Reshaping a minibinder against a DUF433 protein

The surface this binder covers is a patch of helices and one short loop on a DUF433 domain-containing protein from Rhodohalobacter. The binder, a helical miniprotein of 89 residues, lays its first two helices across that patch.

Target sequence: MAPGNNPIEKRKDVLGGTPVFKSTRVPVSTFFEYLELGHTINDFLNDFPTVSREQAIQVLEKFKDQLLQPQ

Starting binder: SFAEAVLDLVIELVKHEDELSEEIKKHAKEVQRLFTKFLKKKGKIKESEAKKMKKEILKAMKKLEKSLKGKGSEIRKKIKKAQREALND

Here is the predicted structure of the unmutated complex.
Amino acid sequence: MAPGNNPIEKRKDVLGGTPVFKSTRVPVSTFFEYLELGHTINDFLNDFPTVSREQAIQVLEKFKDQLLQPQ
Amino acid sequence: SFAEAVLDLVIELVKHEDELSEEIKKHAKEVQRLFTKFLKKKGKIKESEAKKMKKEILKAMKKLEKSLKGKGSEIRKKIKKAQREALND
Repeated sequence: MAPGNNPIEKRKDVLGGTPVFKSTRVPVSTFFEYLELGHTINDFLNDFPTVSREQAIQVLEKFKDQLLQPQ
Repeated sequence: SFAEAVLDLVIELVKHEDELSEEIKKHAKEVQRLFTKFLKKKGKIKESEAKKMKKEILKAMKKLEKSLKGKGSEIRKKIKKAQREALND
């Protein structure tokens, strides 16, 4: 993923540097918590309307890329 | 790998959620739930527990596959890939 297309942001003034969806204050962990509890993507997007479906997909794609890294 | 294949499946399910019947969504949510739990625990649990979690994911994927009733060719392809990767792990 090229710089500037990263769907995840860490800012000291937002939740102490917790990873959030770019241009939002919504933690990326909240998205995964929704899935872990058996909620749909639409449930998440309705509760956090500043996050787009594309951003959520981009986060999943980024995590997949990390699984491709050597280890 | 198994994890990569199931993640590909989850991405496909997320992309097409609006097109899924409520029955299919029920099983899709279960796959998503179980896989997310597996990812959070991967590398932090005994191999025997990891195997149990993989089996539960495979079971949920089989239920999802049955609910598709032959439709959703891309979703079915990703289920088959994950099943093959589980044999290789």

In the starting model, binder helix 1 runs from the target's Leu67 and Leu68, past Leu60 and Ile57, to Thr40, Asn42 and Arg53. Helix 2 lies along the target's Phe32, Leu35 and Glu36 and reaches Phe63. All structures and outcomes here come from structure prediction rather than experiment, so real binding may differ. Each round mutates the baseline, meaning the best design so far, and is judged against it.

Round 1. I11K and E17I together give a far poorer predicted binder. The model cannot place it reliably, so only the old contacts offer clues. Binder Ile11 rests against the target's Leu60 and Glu61, while Glu17 hydrogen bonds to the target's Thr40 and Asn42 and to the backbone of Ile41 and Asn42. One mutation puts a charge beside a leucine and the other removes a hydrogen-bonding group. Either could be costly.

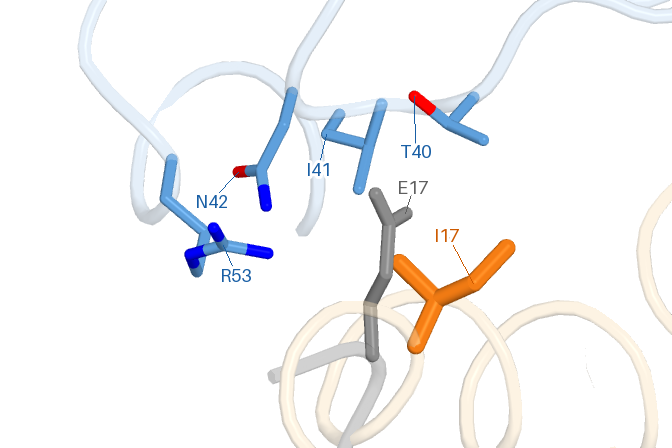
E17I near target Thr40, Ile41, Asn42 and Arg53, with the variant laid onto the earlier design's pose, the old side chain gray, the new one orange and the target's residues blue. Dashes in these pictures mark polar contacts in a single prediction; the discussion ignores those that don't recur across predictions.

Round 2. With V14I and D18Q, the design is a poorer predicted binder. Binder Val14 nestles among the target's Ile41, Ile57 and Leu60; isoleucine keeps only Ile41, along with a backbone hydrogen bond to Arg53. Binder Asp18 has a hydrogen bond to target Asn42 and a salt bridge to Arg53, whereas neutral glutamine merely grazes the arginine. Both sites lose something, so the blame cannot be divided.

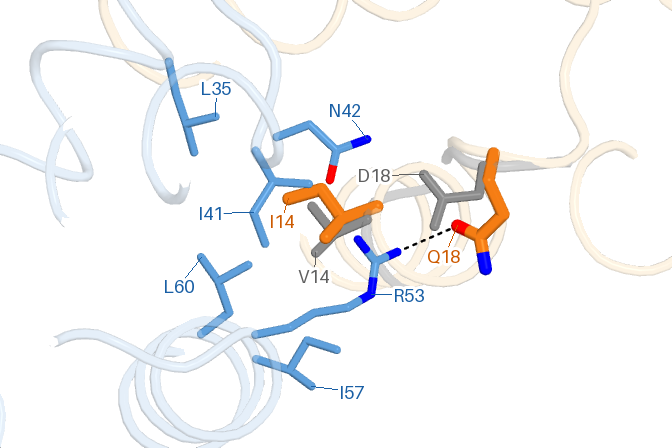
V14I and D18Q with target Ile41, Asn42, Arg53, Ile57 and Leu60.

Round 3. E4V makes a better predicted binder and becomes the baseline. Binder Glu4 lies against the target's Leu67 and Leu68. Valine keeps both and adds contact with Lys64. A small nonpolar side chain probably suits two leucines better than a carboxylate, which prefers to stay in water.

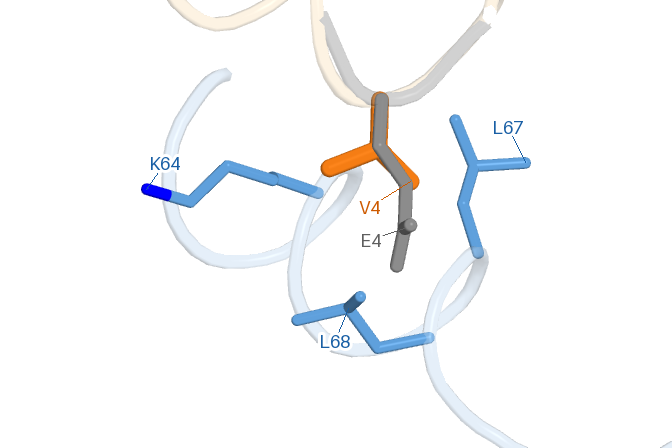
E4V beside target Lys64, Leu67 and Leu68.

Round 4. K62E leaves predicted binding about the same and is not kept. This position is on binder helix 3, where neither lysine nor glutamate makes lasting contact with the target, which likely explains why reversing the charge matters so little.

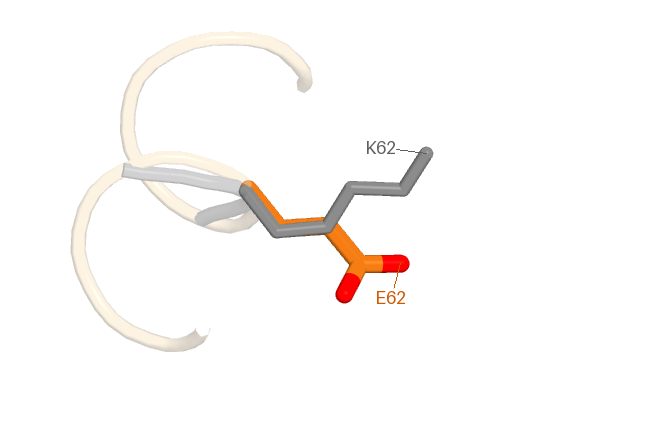
K62E, with no target residue close enough to be drawn.

Round 5. The L39A variant is a comparable predicted binder, and leucine stays. Binder Leu39, on helix 2, touches the target's Phe63, and the much smaller alanine still reaches it. Leucine's extra bulk seems to contribute little.

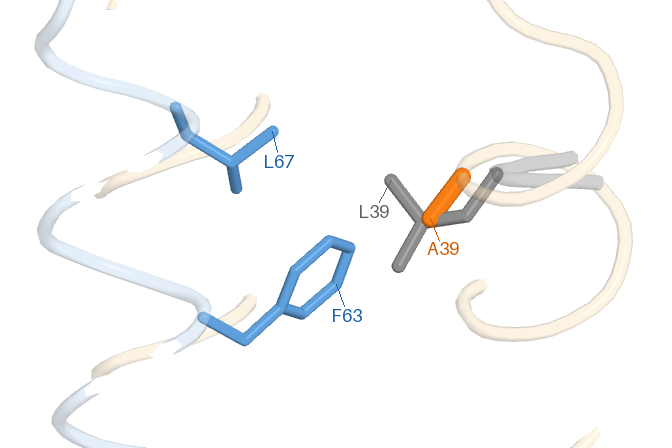
L39A near target Phe63 and Leu67.

Round 6. K29N makes no real difference to the prediction and is set aside. Both lysine and asparagine at this helix 2 position lean on the target's Thr40. Nearby, binder Glu17 loses its hydrogen bond to Thr40 and its packing against Asn42, so that network can apparently fray a little without penalty.

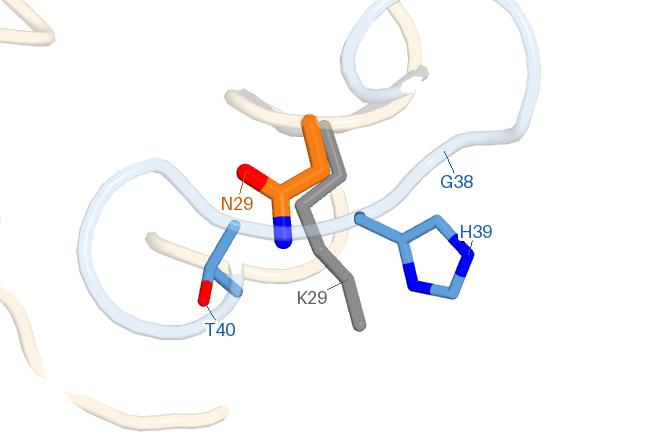
K29N beside target Gly38, His39 and Thr40.

Round 7. V4K yields a poorer predicted binder. Lysine holds on to the target's Lys64 and Leu68 but loses valine's contact with Leu67, and binder Thr36 slips off target Leu35. A positive charge next to Lys64 may add repulsion. Valine now beats both charged residues seen here, which suggests that this spot prefers a nonpolar one.

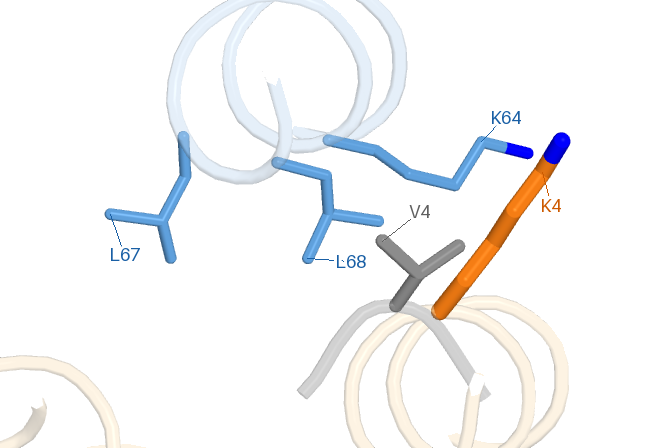
V4K with target Lys64, Leu67 and Leu68.

Round 8. After D8N, the design is neither a better nor a poorer predicted binder, so aspartate remains. The salt bridge from binder Asp8 to target Lys64 becomes a hydrogen bond from asparagine. A neutral polar partner seems to be enough for this lysine.

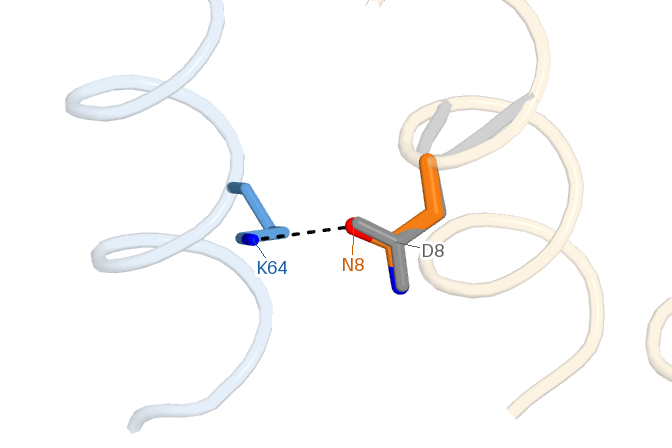
D8N facing target Lys64.

Round 9. A poorer predicted binder results from D18P. Proline touches the target's Arg53 but cannot reproduce aspartate's salt bridge to it or the hydrogen bond to Asn42. Binder Glu17 picks up a salt bridge to Arg53, while losing contact with Thr40 and hydrogen bonds to Asn42 and the Ile41 backbone. The cost plausibly comes from this disturbed network, and proline may also strain the helix.

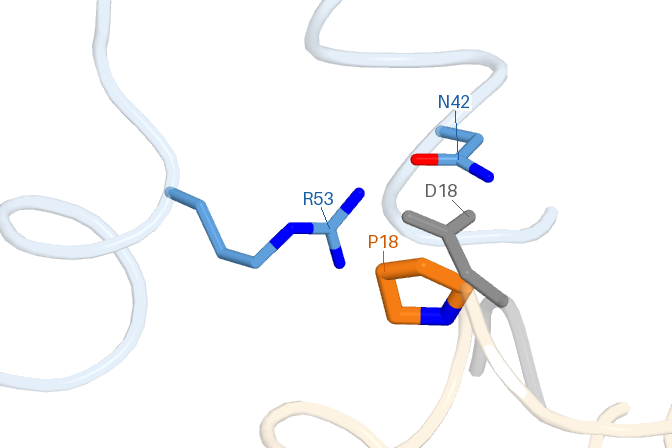
D18P near target Asn42 and Arg53.

Round 10. Combining D18L with T36E produces a far poorer predicted binder, with no dependable placement on the target. Leucine cannot make the polar bonds of binder Asp18. Binder Thr36 normally sits against the target's Phe32, Leu35 and Glu36, so a glutamate there would face two oily side chains and a like charge. Both are plausible causes.

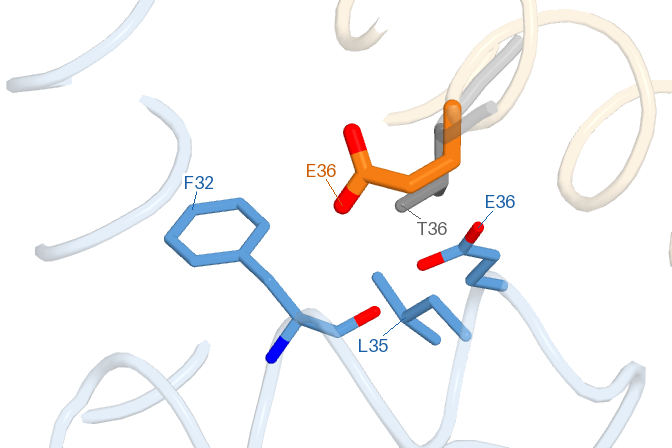
T36E with target Phe32, Leu35 and Glu36.

Round 11. V10W plus D18T is a much poorer predicted binder, and its docking is too uncertain to read. Binder Val10 only brushes the target's Leu60, and tryptophan may be too large for that space. Threonine, meanwhile, gives up Asp18's charge pairing with target Arg53. The pair does not reveal which matters more.

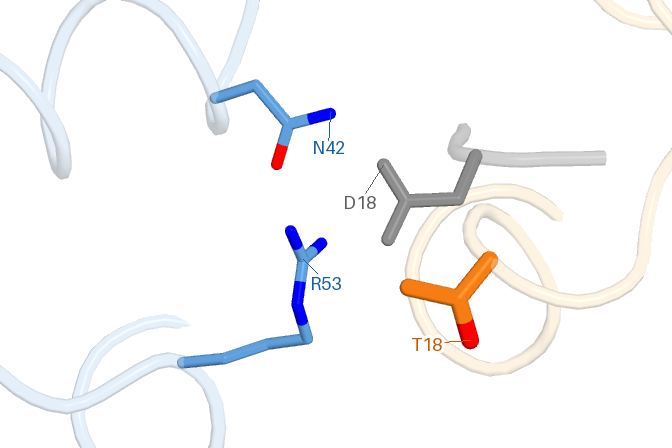
D18T beside target Asn42 and Arg53.

Round 12. V14F with K40N comes out as a poorer predicted binder. Phenylalanine keeps valine's three nonpolar partners and adds the target's Leu35 and Thr40, but the backbone hydrogen bond to Arg53 disappears. Binder Lys15 loses target Ile57 and Glu17 loses Ile41, though binder Gln32 gains a hydrogen bond to the target's His39 backbone. The ring may be nudging helix 1 out of place. K40N could also contribute, since it trades a salt bridge with target Glu36 for a hydrogen bond.

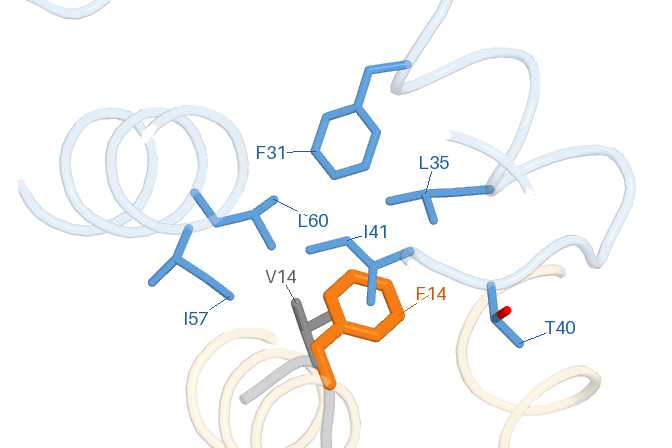
V14F among target Leu35, Thr40, Ile41, Ile57 and Leu60.

Round 13. Q32R alone makes a far poorer predicted binder. Binder Gln32 only skims the target's Leu35 and His39. Arginine hydrogen bonds to the His39 backbone, and binder Lys15 gains a salt bridge to target Glu61, but binder Thr36 loses target Phe32 and Lys37 loses target Glu36. The long side chain may unseat helix 2, although the contacts do not fully explain so large a drop.

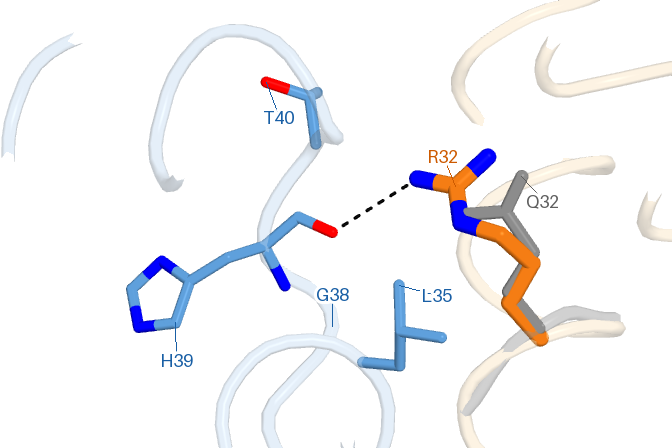
Q32R near target Leu35, Gly38, His39 and Thr40.

Round 14. L7E and R33A give a roughly equal predicted binder, and neither is retained. Binder Leu7 contacts the target's Leu60, Phe63 and Lys64, while glutamate touches Lys64 and Leu67. Alanine keeps target Glu36 but loses arginine's reach to Leu37 and Gly38. Elsewhere, binder Ile11 gains target Lys64 and Lys29 gains Gly38, while Thr36 loses Leu35. Both positions may be forgiving, or the effects may cancel.

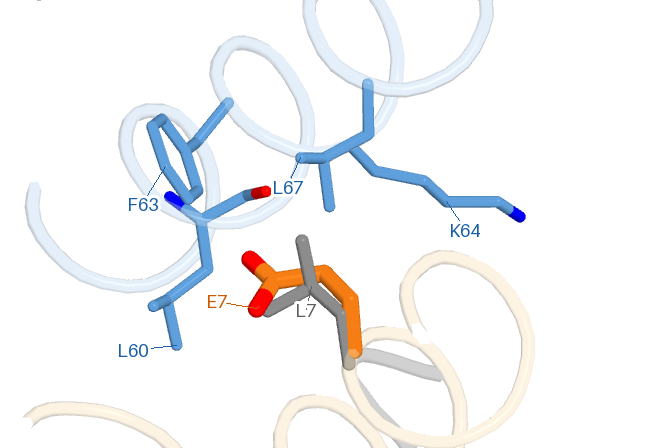
L7E with target Leu60, Phe63, Lys64 and Leu67.

Round 15. Pairing V4E with R33I gives a far poorer predicted binder that the model cannot dock convincingly. V4E undoes round 3, returning a charge to the target's Leu67 and Leu68. Yet the starting design docks with that glutamate, so R33I or the combination probably adds to the damage. Branched isoleucine may fit badly where binder Arg33 lies along target Glu36, Leu37 and Gly38.

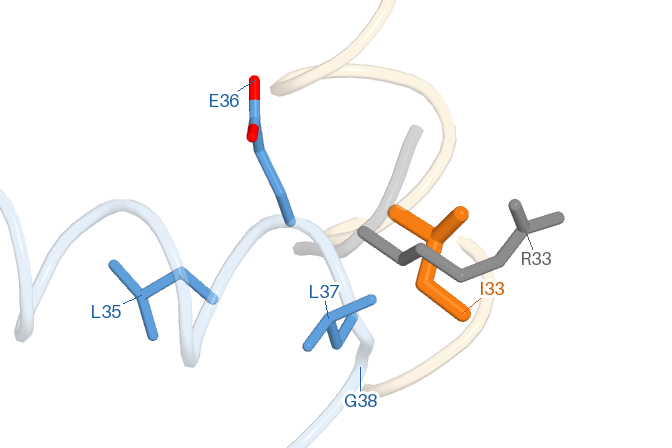
R33I beside target Leu35, Glu36, Leu37 and Gly38.

Round 16. With T36V and G72H, the design is a better predicted binder, and both mutations enter the baseline. Valine touches the same target residues as threonine, Phe32, Leu35 and Glu36, but presents a methyl in place of a hydroxyl. Binder Lys29 also gains target Gly38. Position 72 is in a binder loop, where neither residue holds a contact with the target. A better nonpolar match at 36 is an appealing explanation, but neither mutation is tested alone.

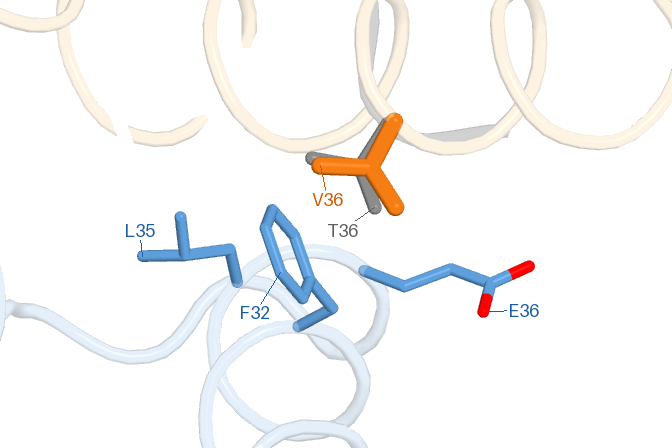
T36V against target Phe32, Leu35 and Glu36.

Round 17. L39M is a better predicted binder and carries forward. Methionine keeps leucine's contact with the target's Phe63 and extends to Leu67. Leucine and alanine reach only Phe63 and fare alike, so the benefit probably comes from this longer, flexible chain finding a second nonpolar partner.

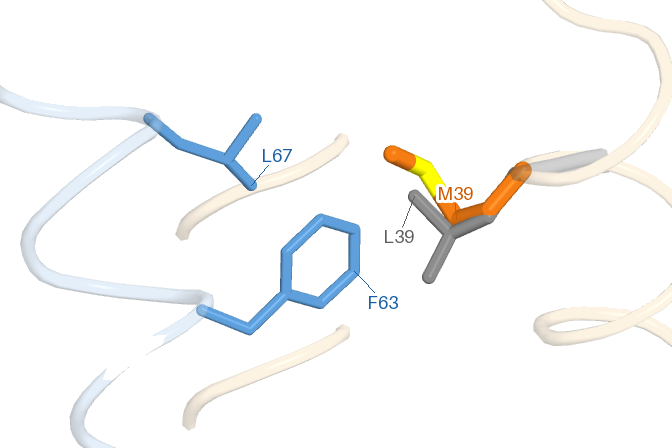
L39M with target Phe63 and Leu67.

Round 18. L7W turns the baseline into a far poorer predicted binder. Tryptophan retains the target's Leu60, Phe63 and Lys64, adds Phe32, and hydrogen bonds to the Leu60 backbone. These richer contacts do not explain the result. The bulky ring may simply crowd a site that accepts leucine and, in round 14, glutamate.

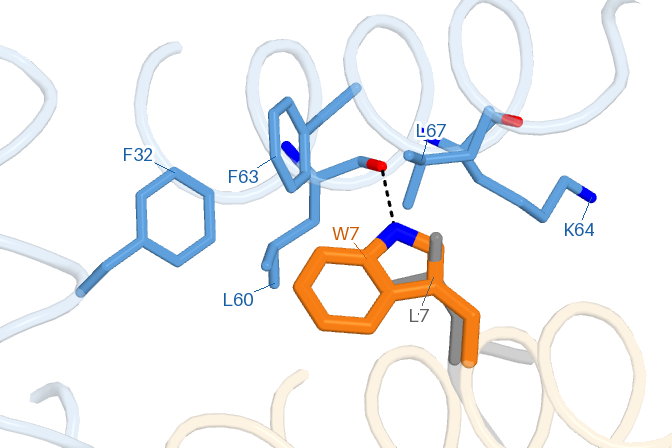
L7W among target Phe32, Leu60, Phe63, Lys64 and Leu67.

Round 19. R33Y and K37R make a poorer predicted binder. Like the arginine it replaces, binder Tyr33 touches the target's Glu36 and Gly38, and Arg37 meets Glu36 just as lysine does. The unchanged partners leave the decline unexplained, and either mutation could be responsible.

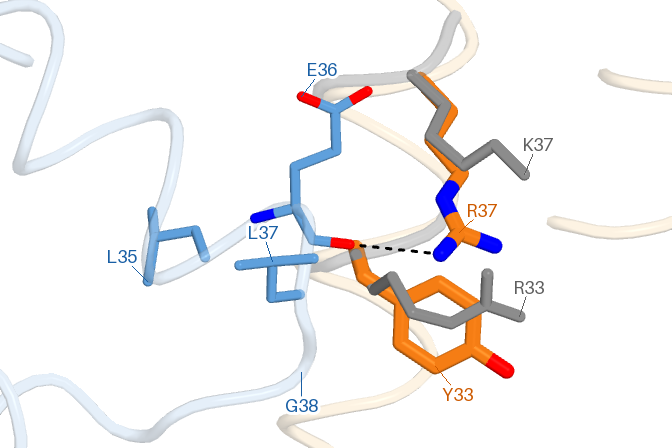
R33Y and K37R near target Leu35, Glu36, Leu37 and Gly38.

The best design overall is the one from round 17, carrying E4V, T36V, L39M and G72H. It is a far better predicted binder than the starting design, with a confidently modelled interface.

Final binder: SFAVAVLDLVIELVKHEDELSEEIKKHAKEVQRLFVKFMKKKGKIKESEAKKMKKEILKAMKKLEKSLKGKHSEIRKKIKKAQREALND

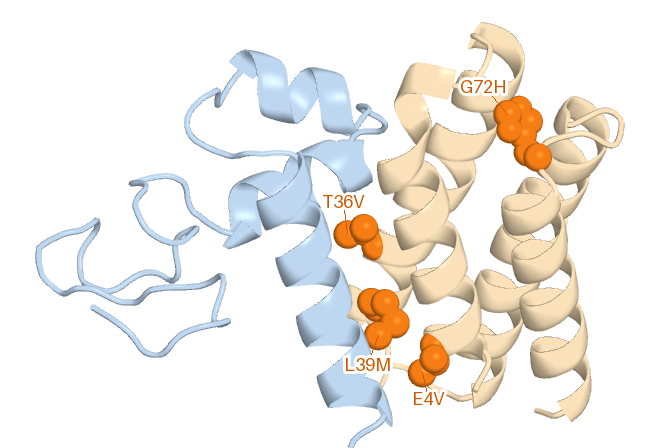
The whole final complex, with the target pale blue, the binder pale orange and the side chains that differ from the start as orange spheres.

For this target, the predictions favor modest nonpolar side chains over its oily surface. The clearest cases are binder Val4 against target Leu67 and Leu68, and Met39 spanning Phe63 and Leu67. Val36 against target Phe32 and Leu35 fits the pattern, though it arrives together with His72. Binder Leu7, Ile11 and Val14 cover the stretch around target Leu60, with Val14 also reaching Ile41 and Ile57.

At the polar end, the predictions favor keeping binder Glu17 and Asp18 bonded to the target's Thr40, Asn42 and Arg53. Every variant that replaces either falls behind, although only D18P does so as a single mutation. The binder's Lys40 pairs with target Glu36, while positions 8 and 29 accept asparagine with little predicted change.

The changes to avoid are a charge at binder position 4, tryptophan at 7, proline at 18 and arginine at 32. Paired mutations also cast suspicion on extra bulk at 10 and 14, charges at 11 and 36, and isoleucine or tyrosine at 33. A larger side chain that touches more of this target can still make a poorer predicted binder.